# Swaps in a minibinder against Campylobacter YhbN

The target is the cell envelope biogenesis protein YhbN from Campylobacter, or possibly one domain of it.

Target sequence: MDRARKAIGTLLVFCFLPLFAEQVEVNADNFFADESKFMGEFSGKVKITKGKDVLMADKVIIYFDAKKNPTKYVASGNAKFRVFIKNKTYDGSGSELVYEPAPNLYTINGNGFLHEIESDKKVYGEKITVNQNSGTYNVNSGKKEPVKFIFQVEDKK

Starting binder: MSEEEAEEEIEELEAEMRQLMSSLEKIAEKQLRRAKSERERRRIRRAARIMNAFFGAPYWERLRQILERLRESQ

Every structure and binding verdict here comes from computation, not experiment.

Trial 1. The binder received Ala15→Trp, Gln31→Leu, Ala48→Phe and Ile50→Val. On the target, Ala15 had grazed Gln23, Gln31 had touched Asn30 and hydrogen-bonded to the Phe31 backbone, Ala48 had met Phe31, and Ile50 had rested on Ala33 and Glu35. The variant was predicted to bind worse than the starting design, which remained the baseline. Trp15 reached target Ala21, Leu31 packed without the hydrogen bond, and Phe48 and Val50 kept the old partners. Elsewhere, binder Ser23, Ile27 and Arg34 each lost a contact, so the cost may have been spread along the first helix.

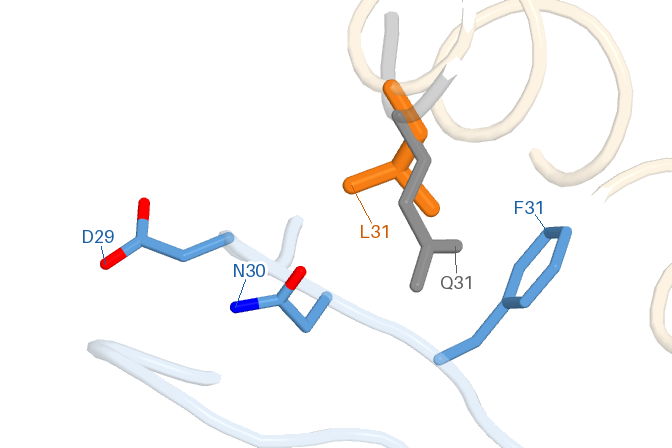
Gln31→Leu beside target Asp29, Asn30 and Phe31, with the old side chain gray, the new one orange and the target's residues blue. Dashes in these pictures mark polar contacts in a single prediction; the description keeps to bonds found in a majority of the models.

Trial 2. The swaps were Ala15→Asn, Glu16→Leu, Ala47→Val and Tyr59→Ala. Binder Glu16 had lain against target Glu22, and Ala47, in the second helix, against target Phe31 and Phe32. Ala15 and Tyr59 had only brushed the target. The modelled interaction got far weaker, and no reliable complex emerged. Valine branches close to the backbone and suits helices less than alanine, which may have contributed.

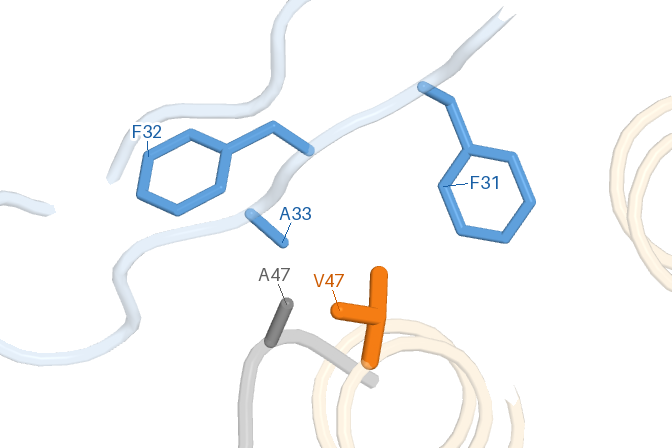
Ala47→Val near target Phe31, Phe32 and Ala33.

Trial 3. This variant combined Glu7→Lys, Gln19→Phe, Leu20→Met and Phe54→Met. On the target, Glu7 had skimmed Arg3 and Ala7, Gln19 had met Gln23, Leu20 had packed and made a backbone hydrogen bond with Val24, and Phe54 had touched Glu35, Phe38, Phe64 and Lys68. It was inferior by the score. Lys7 found no steady partner, while Phe19 and Met20 spread along the target strand around Val24, without that hydrogen bond. Met54 touched only target Met39 and Phe64, suggesting that a flexible chain covered this patch less well than a ring.

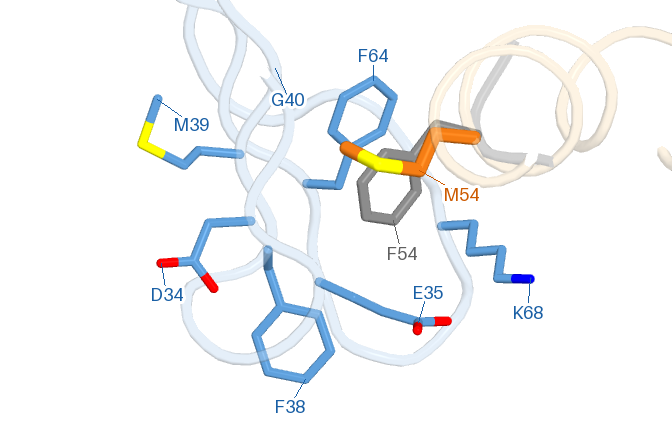
Phe54→Met among target Asp34, Glu35, Phe38, Met39, Gly40, Phe64 and Lys68.

Trial 4. Glu61→Gln and Gln65→Arg altered second-helix positions with no steady target contact. Predicted binding was essentially unchanged, and the baseline stayed. Gln61 hydrogen-bonded to the backbone of target Lys67, while Arg65 remained free. An exposed hydrogen bond may gain little because it replaces one to water.

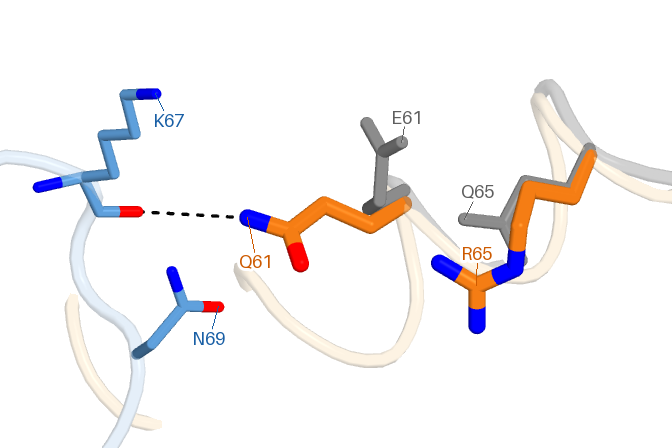
Glu61→Gln and Gln65→Arg near target Lys67 and Asn69, with the old binder laid onto the new pose.

Trial 5. Glu14→Ile, Leu24→Val, Gln31→His and Met51→Ile came together. Binder Glu14 had no steady partner, Leu24 had touched target Phe42, Gln31 had engaged target Asn30 and Phe31, and Met51 had spanned target Phe31, Ala33, Gly40 and Phe42. The design was predicted to bind far worse and could not be placed with confidence. Shorter, branched side chains at 24 and 51 may have fitted the target's aromatic rings poorly.

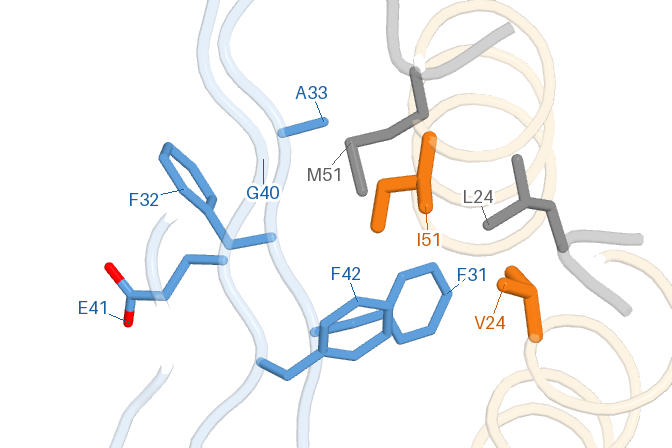
Met51→Ile and Leu24→Val with target Phe31, Phe32, Ala33, Gly40, Glu41 and Phe42.

Trial 6. Ser23→Arg and Ile27→Trp changed adjacent turns of the first helix. Ser23 had touched target Glu25 and Val26 and hydrogen-bonded to the Val26 backbone, while Ile27 had nestled among target Val26, Ala28, Asn30, Phe31 and Phe42. The modelled interaction became much weaker, with no dependable pose. Both replacements were far bulkier and plausibly held the helix away from the target's strand.

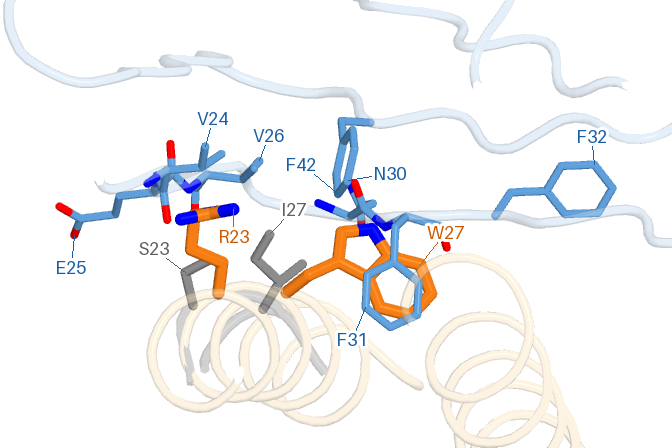
Ile27→Trp and Ser23→Arg, laid onto the earlier pose, with target Val24, Glu25, Val26, Asn30, Phe31, Phe32 and Phe42.

Trial 7. The binder took Glu16→Ser, Gln19→His, Ala47→Leu and Phe55→Arg. The old residues had touched, respectively, the target's Glu22, its Gln23, its Phe31 and Phe32, and its Phe42, Ile62 and Phe64. The result was far inferior by the score, and its placement was uncertain. Putting a charge against the wholly hydrophobic partners of Phe55 was a likely cost, though that swap was not tested alone.

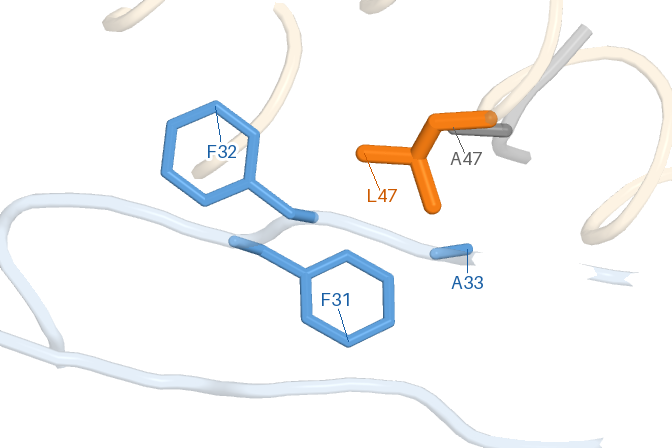
Ala47→Leu beside target Phe31, Phe32 and Ala33.

Trial 8. Arg18→Val replaced a binder residue with no steady contact, and Leu20→Gln replaced one that packed on target Val24 and shared a backbone hydrogen bond with it. The variant was predicted to bind much worse. The binder shifted, Val18 stayed out of contact, and Gln20 only grazed target Val24. A polar amide was probably a poor substitute for leucine against valine, although Val18 could also have destabilized the helix.

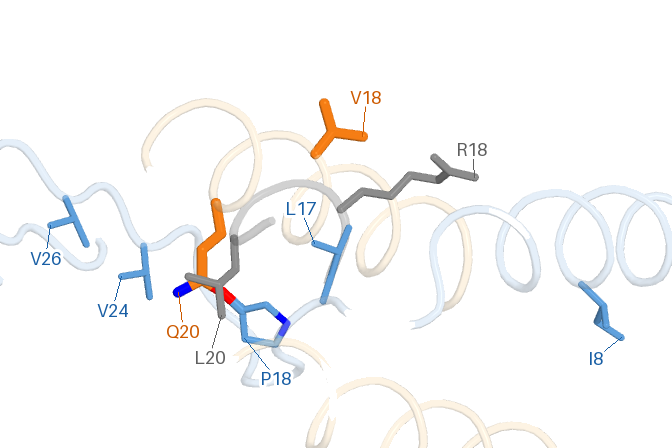
Leu20→Gln and Arg18→Val with target Ile8, Leu17, Pro18, Val24 and Val26.

Trial 9. The swaps were Gln31→Met, Ala47→Asn, Pro58→Thr and Glu61→Gln. Binder Gln31 had engaged target Asn30 and Phe31, Ala47 had touched target Phe31 and Phe32, Pro58 had brushed target Lys68, and Glu61 had been free. The modelled interaction got stronger, and all four swaps entered the new baseline. In a shifted pose, Met31 packed on target Asn30 and Phe31, Asn47 kept alanine's partners, and Thr58 and Gln61 reached Pro70 and Asn69 in a target loop. Binder Gln19 gained a hydrogen bond to the target's Val24 backbone, while binder Lys30 lost its salt bridge to target Asp29. Removing proline may have relaxed the second helix, but no swap could be credited alone. Met31 also gave up glutamine's hydrogen bond, so that bond was apparently dispensable.

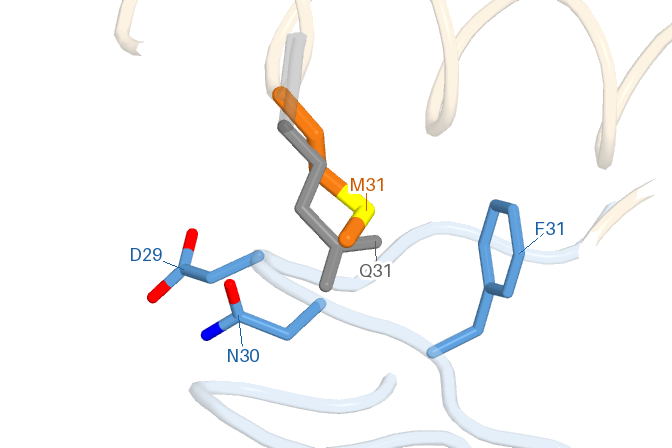
Gln31→Met beside target Asp29, Asn30 and Phe31.

Trial 10. Ile27→Tyr was paired with Ile50→Val. Binder Ile27 had lain among target Val26, Asn27, Ala28, Asn30, Phe31 and Phe42, and Ile50 on target Ala33 and Glu35. The pair was far inferior by the score and gave no trustworthy pose. Val50 had kept its contacts in trial 1, so suspicion fell on the ring at 27, which, like tryptophan, may have been too large.

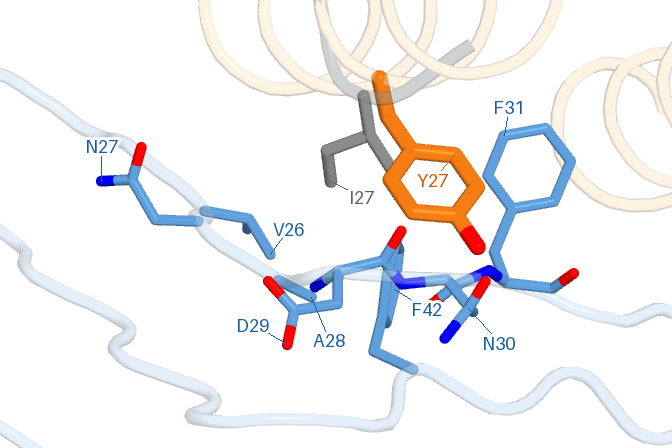
Ile27→Tyr, laid onto the earlier pose, with target Val26, Asn27, Ala28, Asp29, Asn30, Phe31 and Phe42.

Trial 11. The first helix received Leu24→Phe and Arg34→Tyr. Leu24 had packed on target Phe31 and Phe42, and Arg34 had hydrogen-bonded to target Asn30 and the Asp29 backbone. The design was predicted to bind far worse. Phe24 kept both partners, but Tyr34 made no steady contact. Losing arginine's long reach and hydrogen-bond donors was the more visible explanation, though crowding by Phe24 remained possible.

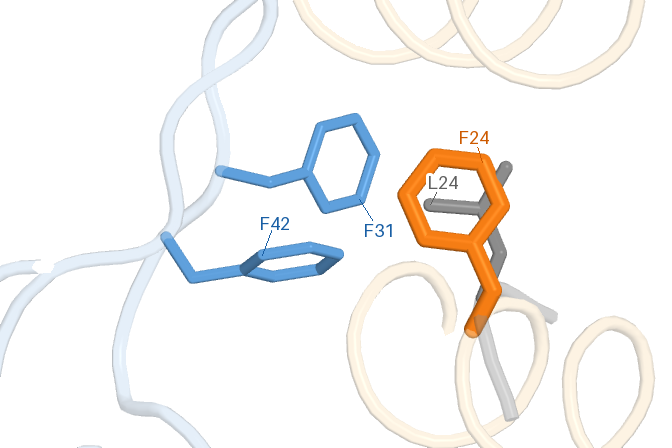
Leu24→Phe against target Phe31 and Phe42.

Trial 12. Met51→Phe and Phe54→Trp enlarged two second-helix residues. Met51 had touched target Ala33, Gly40 and Phe42, and Phe54 had touched target Phe38, Phe64 and Lys68. The variant was about level by the score and was not kept. On the target, Phe51 added Phe31 and Glu41, and Trp54 added Ala33, Glu35, Met39 and Gly40, but binder Phe55 lost touch with target Phe42. This surface seemed to accept larger rings without rewarding them.

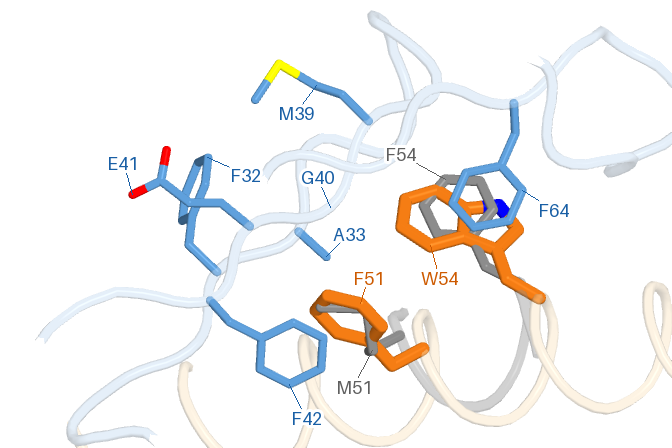
Phe54→Trp and Met51→Phe with target Phe32, Ala33, Met39, Gly40, Glu41, Phe42 and Phe64.

Trial 13. Met51→Arg and Phe54→His changed the same binder residues, which lay over the target's Phe42 and its Phe38 and Phe64, respectively. The modelled interaction got far weaker, leaving no credible pose. Read with trial 12, this suggested that the patch tolerated extra bulk much better than charge or polarity.

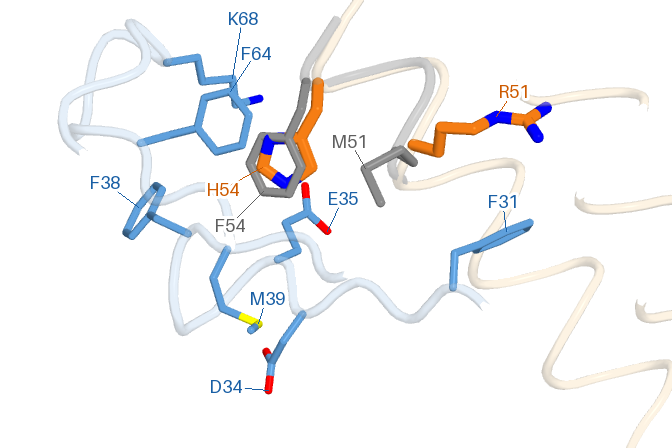
Phe54→His and Met51→Arg, laid onto the earlier pose, with target Phe31, Asp34, Glu35, Phe38, Met39, Phe64 and Lys68.

Trial 14. Ala53→Gly changed a binder residue with no steady contact, and Gln61→Glu reverted one that touched target Asn69. Predicted binding stayed about the same, as did the baseline. Gly53 remained free, and Glu61 leaned on target Lys67. Together with trial 4, this implied that the choice between amide and acid at 61 mattered little.

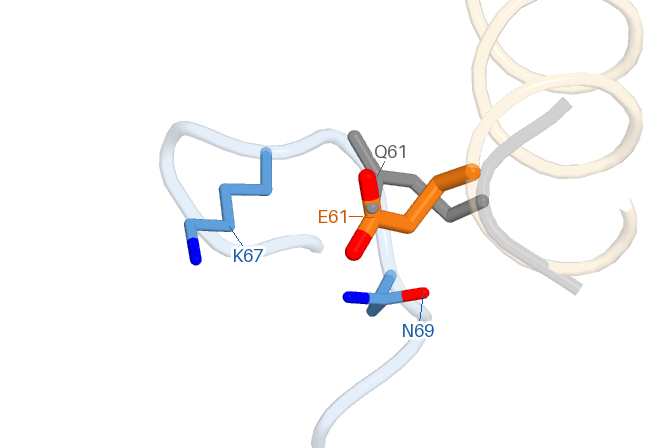
Gln61→Glu near target Lys67 and Asn69.

Trial 15. Ser23→Val, Ile27→Glu, Phe54→Glu and Thr58→Ser were combined. On the target, Ser23 had hydrogen-bonded to the Val26 backbone, Ile27 had packed from Val26 across to Phe42, Phe54 had met Phe38, Phe64 and Lys68, and Thr58 had touched Pro70. The variant was predicted to bind far worse and had no well-defined placement. Burying carboxylates against phenylalanines would be costly, and valine lacks serine's hydroxyl, so several swaps could have contributed.

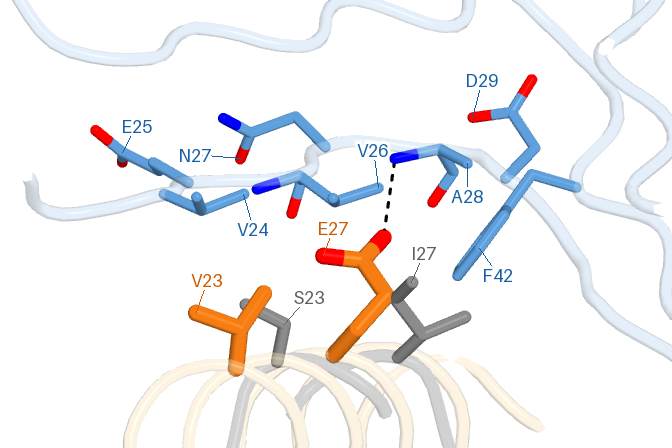
Ile27→Glu and Ser23→Val with target Val24, Glu25, Val26, Asn27, Ala28, Asp29 and Phe42.

Trial 16. The second helix took Ala48→Tyr and Ala57→Gly, where the alanines had touched target Phe31 and Lys68, respectively. The pair was superior by the score and became the baseline. Tyr48 packed on target Phe31, and Gly57 only skimmed target Lys67 and Lys68. Binder Met51 traded target Ala33 for Phe31, while binder Phe55 and Gln61 gained target Phe64 and Lys67. Aromatic packing may have helped, or glycine may have let the helix settle closer. Neither was isolated, and a ring at 48 had not been enough amid the other swaps of trial 1.

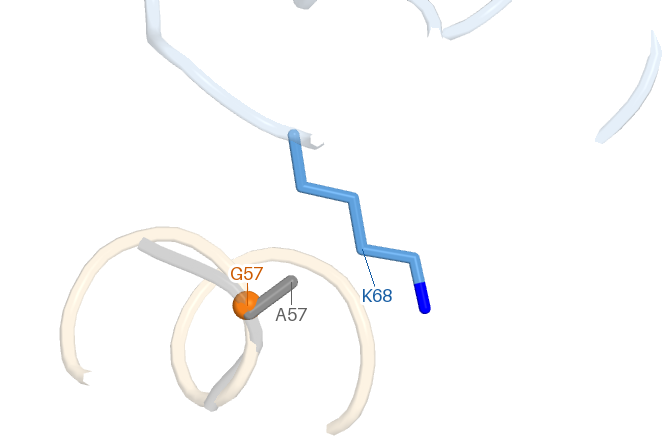
Ala57→Gly beside target Lys68, with the old binder laid onto the new pose.

Trial 17. The swaps were Gln19→Phe, Lys30→Trp, Asn47→Tyr and Phe55→Val. Binder Gln19 and Lys30 had hydrogen-bonded to the target backbone at Val24 and Ala28, Asn47 had touched target Phe31 and Phe32, and Phe55 had covered target Phe42, Ile62 and Phe64. The modelled interaction got much weaker, and no convincing pose remained. Lost hydrogen bonds, crowding at 47 and a gap at 55 were all possible causes.

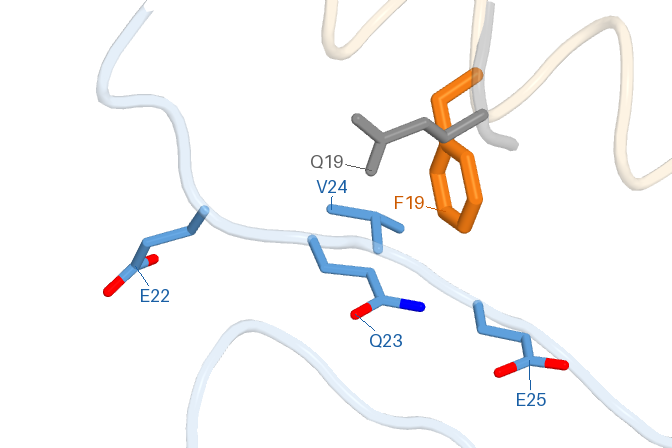
Gln19→Phe, laid onto the earlier pose, with target Glu22, Gln23, Val24 and Glu25.

The best design overall came from trial 16 and carried Gln31→Met, Ala47→Asn, Ala48→Tyr, Ala57→Gly, Pro58→Thr and Glu61→Gln. It was predicted to bind better than the start, with a confidently modelled interface.

Final binder: MSEEEAEEEIEELEAEMRQLMSSLEKIAEKMLRRAKSERERRRIRRNYRIMNAFFGGTYWQRLRQILERLRESQ

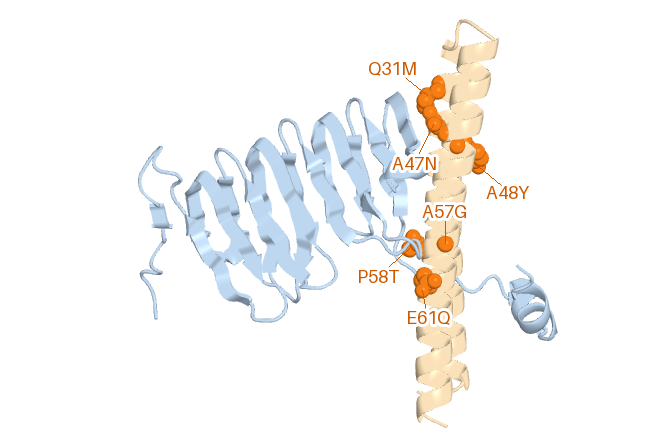
The whole final complex, with the target pale blue, the binder pale orange and side chains that differ from the start as orange spheres.

The predictions favored hydrophobic cover for the target's Phe31, Phe38, Phe42, Ile62 and Phe64. The binder supplied it with Leu24, a compact Ile27, Met31 and Tyr48, and with large nonpolar side chains at 51, 54 and 55. Along the target strand from Val24 to Asn30, they favored hydrogen-bonding residues: binder Gln19, a small Ser23, Lys30 and Arg34. Binder Asn47 lay against target Phe31 and Phe32, while Thr58 and Gln61 met the target loop from Lys67 to Pro70.

Because swaps always came in groups, the warnings are inferences. The predictions argued against rings or charge at binder position 27, charged or polar residues at 51 and 54, arginine or valine at 55, glutamine at 20, and losing Ser23 or Arg34. Larger rings at 51 and 54 added contacts without any predicted gain.